The target was the bacterial Stage V sporulation protein G.

Target sequence: MQVTSVKVTKISGKGSFKGYAEVVLDNCFVVENIRIFERDGRFMLAFPSRKTKGGKFINVAHPINNETREMITEAVKKCC

Starting minibinder sequence: GPEEREIARLLEEAKKVLGAERAESYLRLLRERGVSASMIIFFFEIAIHNPAQAKEPFRYVVKAAQ

Predicted complex (target, then binder):
Amino acid sequence: MQVTSVKVTKISGKGSFKGYAEVVLDNCFVVENIRIFERDGRFMLAFPSRKTKGGKFINVAHPINNETREMITEAVKKCC
Amino acid sequence: GPEEREIARLLEEAKKVLGAERAESYLRLLRERGVSASMIIFFFEIAIHNPAQAKEPFRYVVKAAQ
């Protein structure tokens, strides 16, 4: 599985939250509303989540292993 | 210092999103693990913007400390 397209929407500000990403996997599946965080050379993504009626947050779409998480993270980082 | 003031500010924001008990426990645990002030700021900003994944940075830090 490969990231075949990345779209980054940067926001301005001084905090660690830098903006949003959309990634296309294998030219056929998009994951939107990925949040980008960077601070002191560390780069991390937060994948889309939603709040339940009980007030808890659950993931909507996210990597389930480190290899996939790192592959997506590196692809987005290159476009920043 | 400026980092400690930022942590205090972020703790108050995290209390609104995560609840006071969870936010305070998260800070306490990061401090006990020796996480730097800069990394505490980073992890809190992630947790505030994505509470569903708040434990991901914490689990990484715990594994790295062992």
């Amino acid at each position: 599985m490969q990231v075949t397209s990345v779209k980054v929407t940067k926001i301005s500000g001084k905090g660690s939250f830098k903006g949003y990403a959309e990634v296309v996997l294998d030219n056929c599946f998009v994951v939107e509303n990925i949040r980008i965080f960077e601070r002191d050379g560390r780069f991390m993504l937060a994948f889309p989540s939603r709040k339940t009626k009980g007030g808890k947050f659950i993931n909507v779409a996210h990597p389930i292993n480190n290899e996939t998480r790192e592959m997506i993270t590196e692809a987005v980082k290159k476009c920043c | 210092g400026p980092e400690e003031r930022e942590i205090a500010r972020l703790l108050e924001e995290a209390k609104k999103v995560l609840g006071a008990e969870r936010a305070e426990s998260y800070l306490r645990l990061l401090r006990e693990r020796g996480v730097s002030a800069s990394m505490i700021i980073f992890f809190f900003e992630i947790a505030i913007h994505n509470p569903a994944q708040a434990k991901e940075p914490f689990r990484y830090v715990v594994k790295a400390a062992q």

All structures and changes in binding described here were predicted by computation, not observed in experiments.

Trial 1 made the changes F42→N and E45→I in helix 3 of the binder. The starting sequence, which served as the first working design, could not be placed reliably on the target, so its residues had no assignable contacts. The variant's affinity was estimated to be lower than that of the working design. It also lacked a reliable placement, so the effect of removing an aromatic ring and a charge could not be traced to any contact.

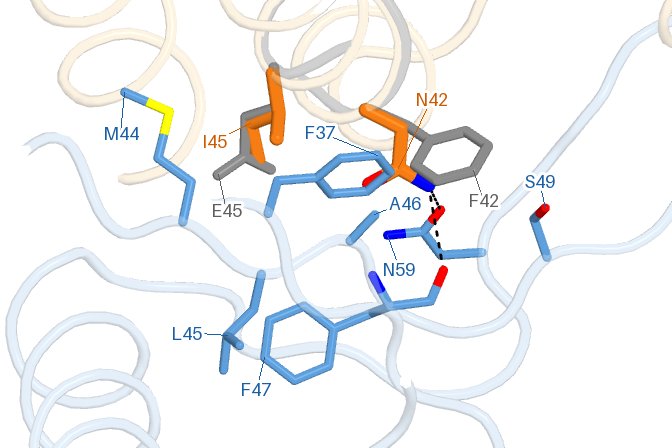
F42→N and E45→I near target F37, M44, F47 and N59, with the old binder overlaid on the new pose, old side chains in gray, new ones in orange and target residues in blue. In every panel, a dashed line is a polar contact in that particular model; a bond that most other predictions lack is treated as absent in the text.

Trial 2 combined S38→Q and E45→G in helix 3 with A52→K in the following loop. These changes were predicted to weaken affinity, and no dependable contacts emerged. Glycine tends to destabilize helices, which may have contributed.

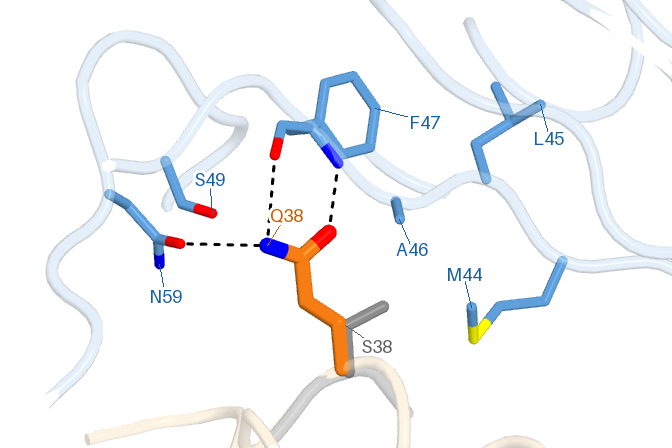
S38→Q near target M44, A46, F47 and N59, with the old binder overlaid on the new pose.

Trial 3 introduced G1→S at the binder's N-terminus and Q53→R in the loop after helix 3. According to the prediction, the variant bound worse than the working design. Its position remained uncertain, leaving the role of the added positive charge unknown.

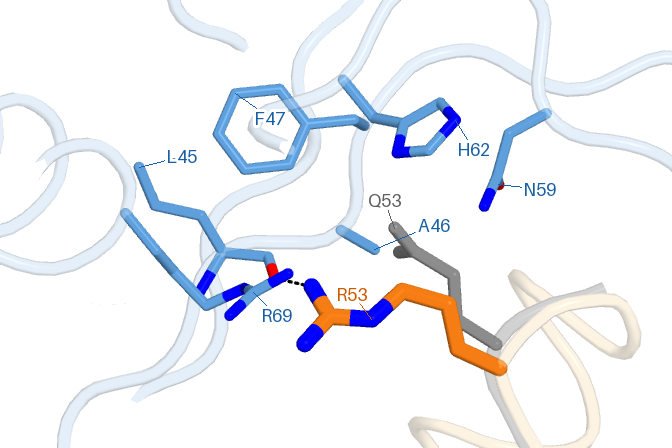
Q53→R with target A46, F47, N59, H62 and R69.

Trial 4 paired E45→N with H49→D, moving a negative charge about one turn along helix 3. In terms of modelled binding, the variant was essentially unchanged. It showed no well-defined interface and was not carried forward.

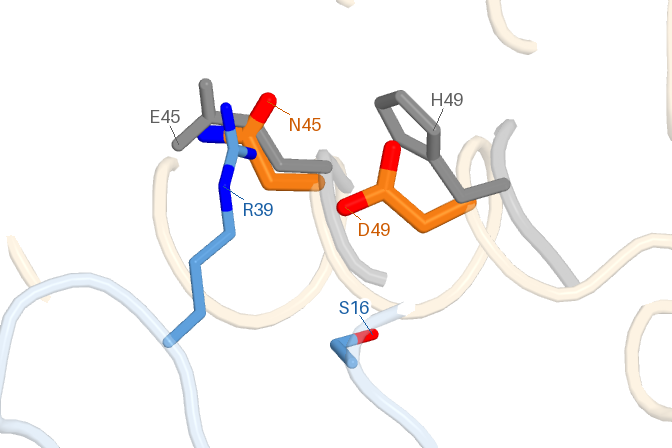
E45→N and H49→D near target S16 and R39, with the old binder overlaid on the new pose.

Trial 5 made E3→Y in helix 1, along with P51→M and Q53→K in the loop after helix 3. These changes were expected to lower affinity. Removing proline may have loosened the loop, but there was no trustworthy pose against which to check this.

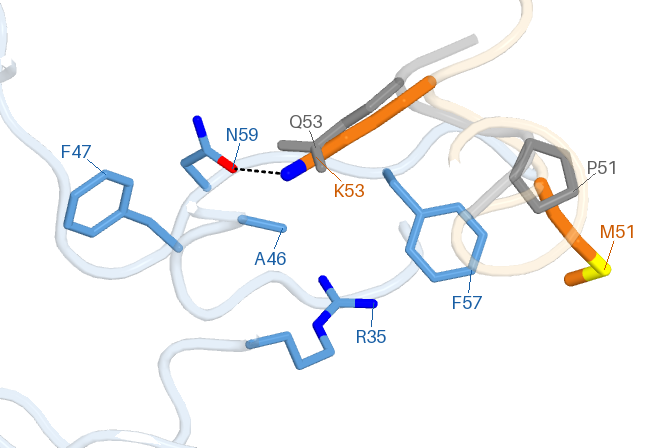
Q53→K and P51→M near target R35, F47, F57 and N59, with the old binder overlaid on the new pose.

Trial 6 combined E45→H in helix 3 with Y60→F in helix 4, removing a carboxylate and a hydroxyl. The variant's estimated affinity fell below that of the working design. Its contacts were too uncertain to explain why.

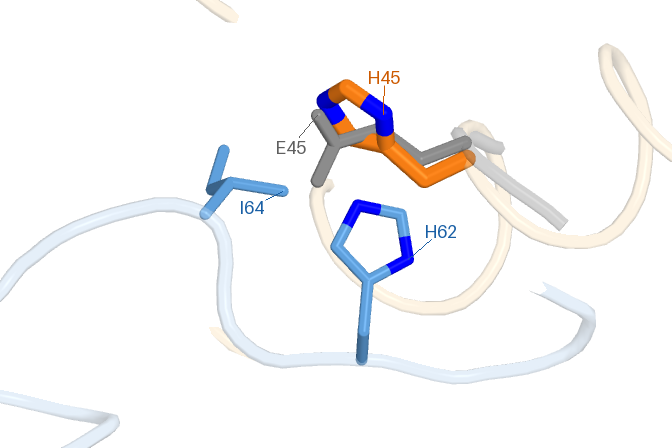
E45→H near target H62 and I64, with the old binder overlaid on the new pose.

Trial 7 exchanged polar side chains for nonpolar ones through E3→V in helix 1 and S38→A in helix 3. The pair weakened predicted affinity. The binder again had no settled position, and the cause stayed open.

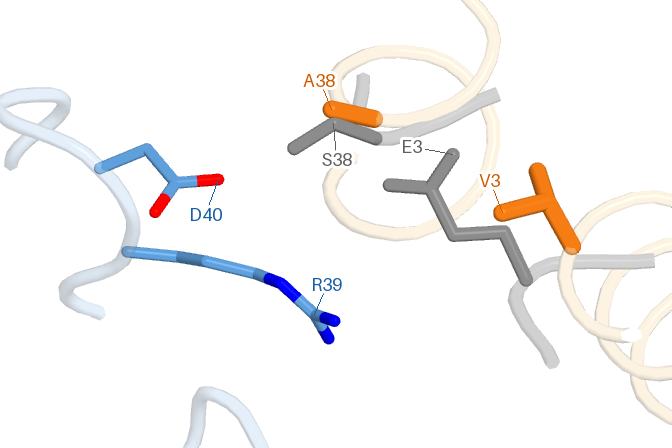
S38→A and E3→V with target R39 and D40.

Trial 8 introduced I41→V and F42→N in helix 3 and A52→R in the adjoining loop. According to the prediction, this variant bound worse, so the starting sequence remained the working design. No contacts could be assigned, although F42→N had also appeared in trial 1, hinting that the ring was useful.

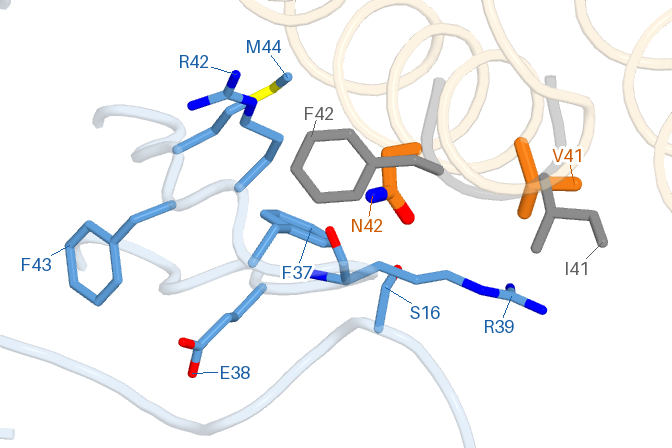
F42→N and I41→V with target S16, F37, R39 and M44.

Trial 9 made I46→V in helix 3, together with E56→Q and A64→L in helix 4, none of which had defined partners beforehand. Modelled binding was greatly improved, and the variant became the working design. The binder now took up a well-defined position, with V46 against target F37, L64 against target R42, and Q56 just grazing target M44, N66 and R69. The longer leucine plausibly reached the aliphatic stem of the arginine where alanine could not, but the trial did not separate the three changes.

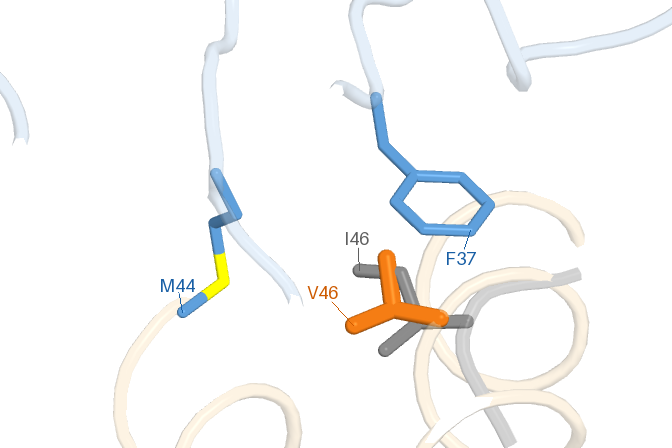
I46→V with target F37 and M44.

Trial 10 combined H49→F in helix 3 with Q53→E in the loop. Binder H49 had rested against target R35 and F37, and Q53 had hydrogen-bonded to target N59. The changes were expected to lower affinity sharply and were discarded. The new F49 kept contact with target F37 but not R35. E53 retained the bond to target N59, whereas binder N50 lost its own. The larger, nonpolar ring may have disturbed the junction between helix and loop, though the added charge could also have contributed.

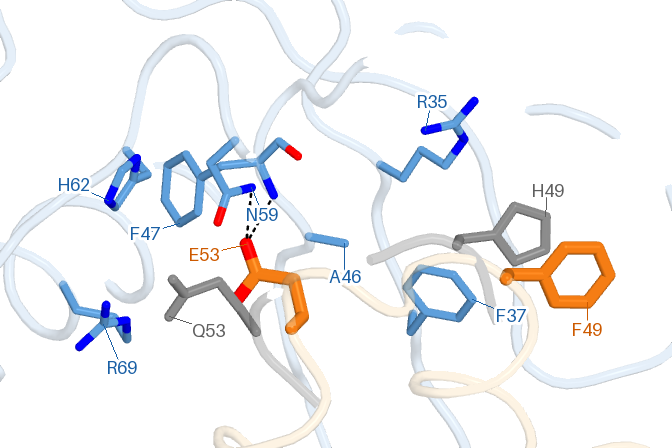
Q53→E and H49→F with target R35, F37, A46 and N59.

Trial 11 made Q56→E, restoring the original glutamate, and P57→A, both in helix 4. Q56 had only brushed target M44, N66 and R69, while P57 had lain against M44. The variant's affinity was estimated to be higher than that of the working design, and both changes were kept. E56 formed a salt bridge with target R69 and sat closely against it and M44, and A57 preserved the M44 contact. Charge pairing and a more regular helix without proline were both plausible reasons.

Elsewhere, the backbone of binder H49 gained a hydrogen bond to target R35, and binder N50 and Q53 met target F37 and A46, respectively. Binder V17 parted from target F57, and binder F42 from target R42 and F43.

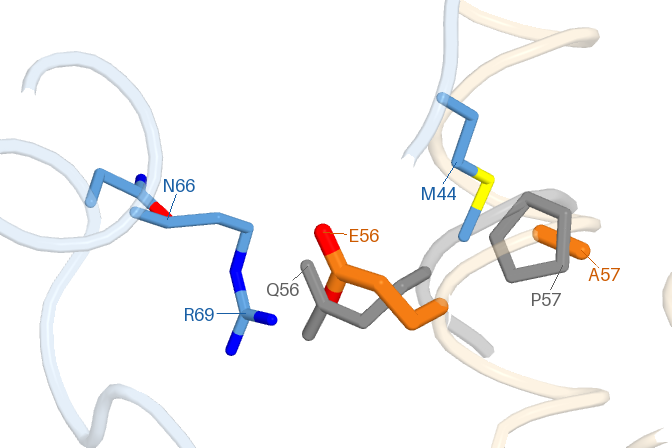
Q56→E and P57→A with target M44, N66 and R69.

Trial 12 introduced E56→D and Y60→H in helix 4. E56 had engaged target M44 and R69, while Y60 had lain across target R42 and M44 and hydrogen-bonded to the backbone of target F43. The pair greatly weakened predicted affinity and was not retained. D56 kept the salt bridge but lost the close packing, and H60 touched only M44, although binder F42 regained target R42. Both shorter side chains probably lacked the reach to cover this surface, suggesting that charge pairing alone was insufficient.

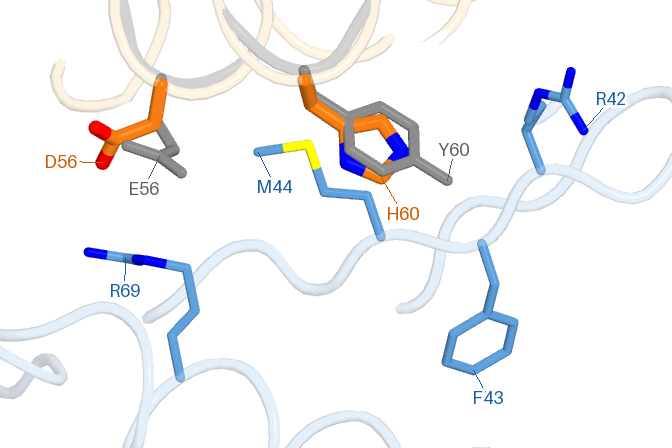
Y60→H and E56→D with target R42, F43, M44 and R69.

Trial 13 made F42→Y and E45→D in helix 3. Binder F42 had nestled among target S16, F37, E38, R39 and M44. E45 had contacted target G15 and S16, hydrogen-bonding to the serine's backbone and side chain. According to the prediction, the variant bound far worse than the working design, which was kept. The variant could no longer be placed reliably. The added hydroxyl may have crowded the ring's site, or aspartate may have been too short to reach S16.

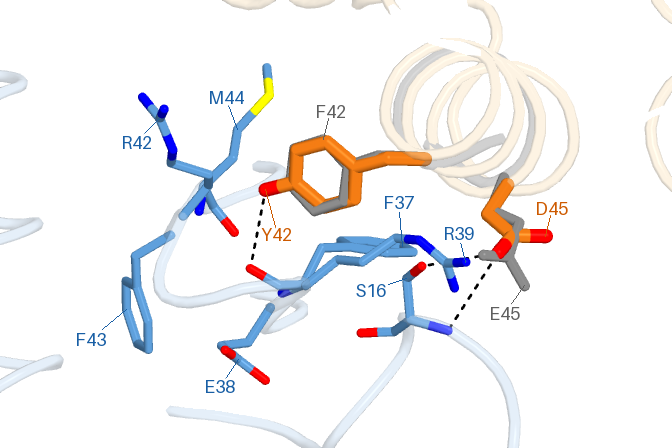
F42→Y and E45→D with target S16, F37, R39 and M44.

Trial 14 combined S38→W in helix 3 with N50→D in the loop. Binder S38 had hydrogen-bonded to target R39 and D40, with its backbone also bonding to R39, and N50 had touched target F37 and A46. Computed binding was severely impaired, and the changes were dropped. W38 leaned on R39 without those hydrogen bonds, and binder M39 and I41 lost contact with that arginine. D50 kept the earlier contacts and formed a salt bridge with target R35, while binder H49 traded its backbone bond to R35 for simple packing. Binder E45 also gained a salt bridge with R39. The bulky tryptophan may have disrupted a close polar fit, a loss that the new charge pairs apparently did not offset.

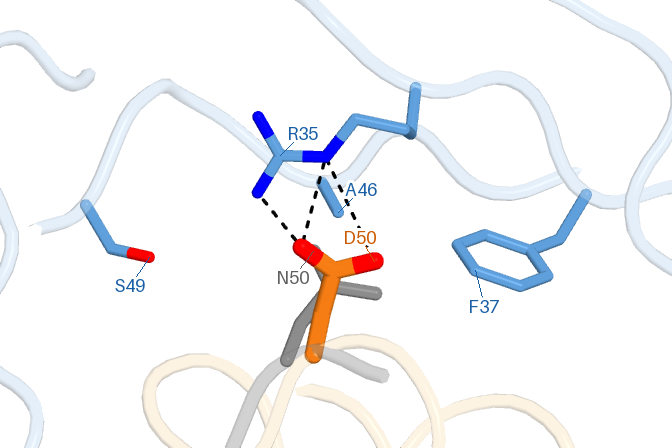
N50→D with target R35, F37, A46 and S49.

Trial 15 made S38→D in helix 3 and A52→S in the loop. S38 had bonded to target R39 and D40, and A52 had sat against target F57 and I58. These changes were expected to lower affinity substantially and were not adopted. D38 kept the backbone bond and formed a salt bridge with R39, but lay close to the negatively charged D40, and binder M39 lost its R39 contact. S52 kept the alanine's neighbours and added a hydrogen bond to target N59. Repulsion from D40 and loss of the S38 side-chain bonds were likely causes, though a cost from S52 could not be excluded.

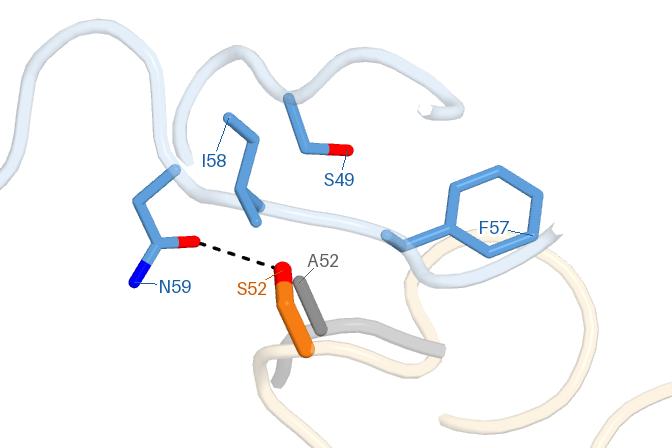
A52→S with target S49, F57, I58 and N59.

Trial 16 paired A8→R in helix 1 with V46→I, which restored the original isoleucine in helix 3. A8 had made no consistent contact, while V46 had touched target F37 and M44. The variant's estimated affinity exceeded that of the working design, which it replaced. I46 had the same partners as valine, and R8 had no stable partner on the target. Binder F42 regained target R42, while binder N50 left target F37 and Q53 lost a hydrogen bond to the backbone of target F47. Isoleucine may have filled the hydrophobic patch more completely, but an indirect effect of R8 remained possible.

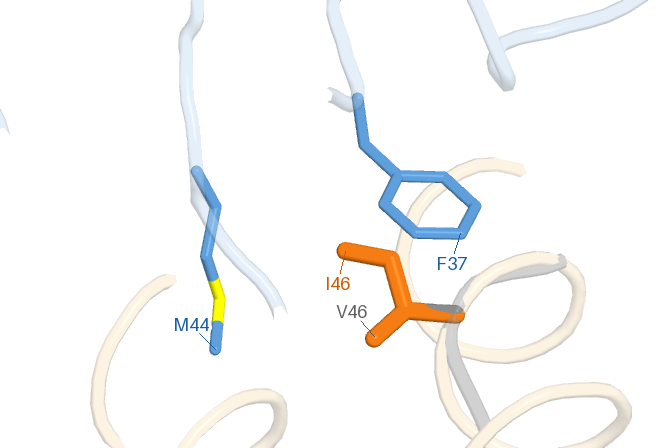
V46→I with target F37 and M44.

Trial 17 introduced F42→Y and I46→L in helix 3 and A57→V in helix 4. All three old residues had touched target M44. I46 had also met target F37, and F42 had reached target S16, F37, E38, R39, R42 and F43. The combination strongly weakened predicted affinity and was set aside. No dependable pose remained, suggesting that the cluster around M44 tolerated little change in size or branching. F42→Y was shared with trial 13 but had not been tested alone.

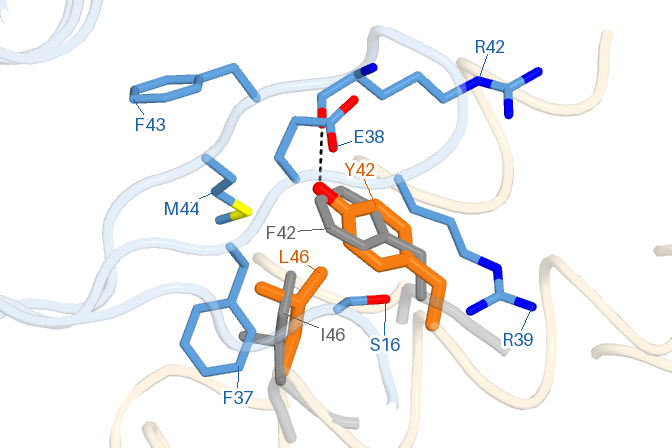
F42→Y and I46→L with target F37, R39, R42 and M44.

Trial 18 made F42→Q and E45→K in helix 3 and L64→M in helix 4. F42 had occupied the same broad site, E45 had engaged target G15 and S16, and L64 had rested on target R42. According to the prediction, the variant bound far worse, and the working design stayed in place. The variant had no well-defined position on the target. Loss of the aromatic ring was a plausible cause, as was lysine's inability to accept hydrogen bonds from S16 through its side chain.

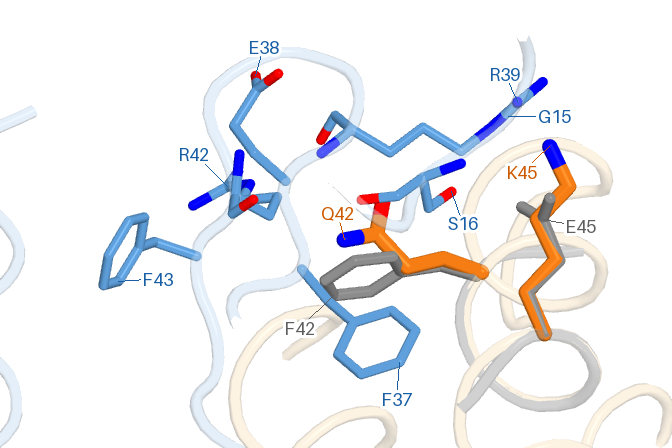
F42→Q and E45→K near target G15, S16, F37 and R39, with the variant overlaid on the earlier design's pose.

The best design overall came from trial 16 and was predicted to bind far better than the start, with a confidently modelled interface. Because positions 46 and 56 had reverted, it differed from the start only by A8→R, P57→A and A64→L.

Final sequence: GPEEREIRRLLEEAKKVLGAERAESYLRLLRERGVSASMIIFFFEIAIHNPAQAKEAFRYVVKLAQ

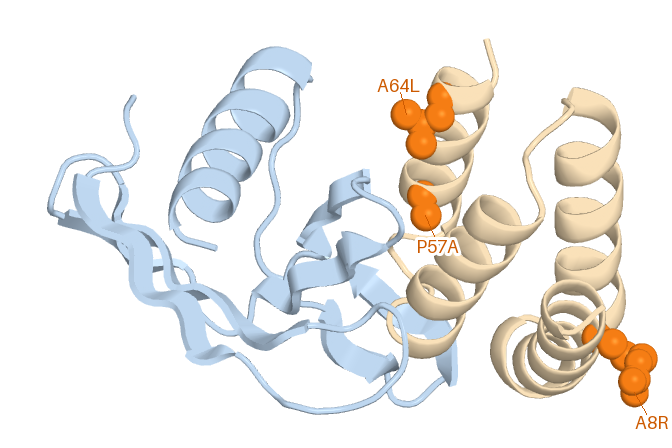
The whole final complex, with the target in pale blue, the binder in pale orange and the side chains that differ from the start as orange spheres.

The predictions favored a binder that covered the target's strand residues F37, R42 and M44 with closely fitted, largely nonpolar side chains from helices 3 and 4. These were phenylalanine at binder position 42, isoleucine at 46, a small alanine at 57, leucine at 64, and tyrosine at 60, which also bonded to the target backbone. In the binder's loop, P51 and A52 added nonpolar contact with target F57.

Around this core, the predictions favored polar side chains of suitable length: serine at binder position 38 for target R39 and D40, glutamate at 45 for target S16, and glutamates at 3 and 56 for target R39 and R69, respectively. Binder H49, N50 and Q53 supplied hydrogen bonds to target R35 and N59. The predictions disfavored variants that replaced F42, put bulk or negative charge at 38, shortened E56 and Y60, or combined H49→F with Q53→E, and extra salt bridges did not rescue variants that lost the existing fit. Since every trial altered several residues, each preference for a single position remained an inference.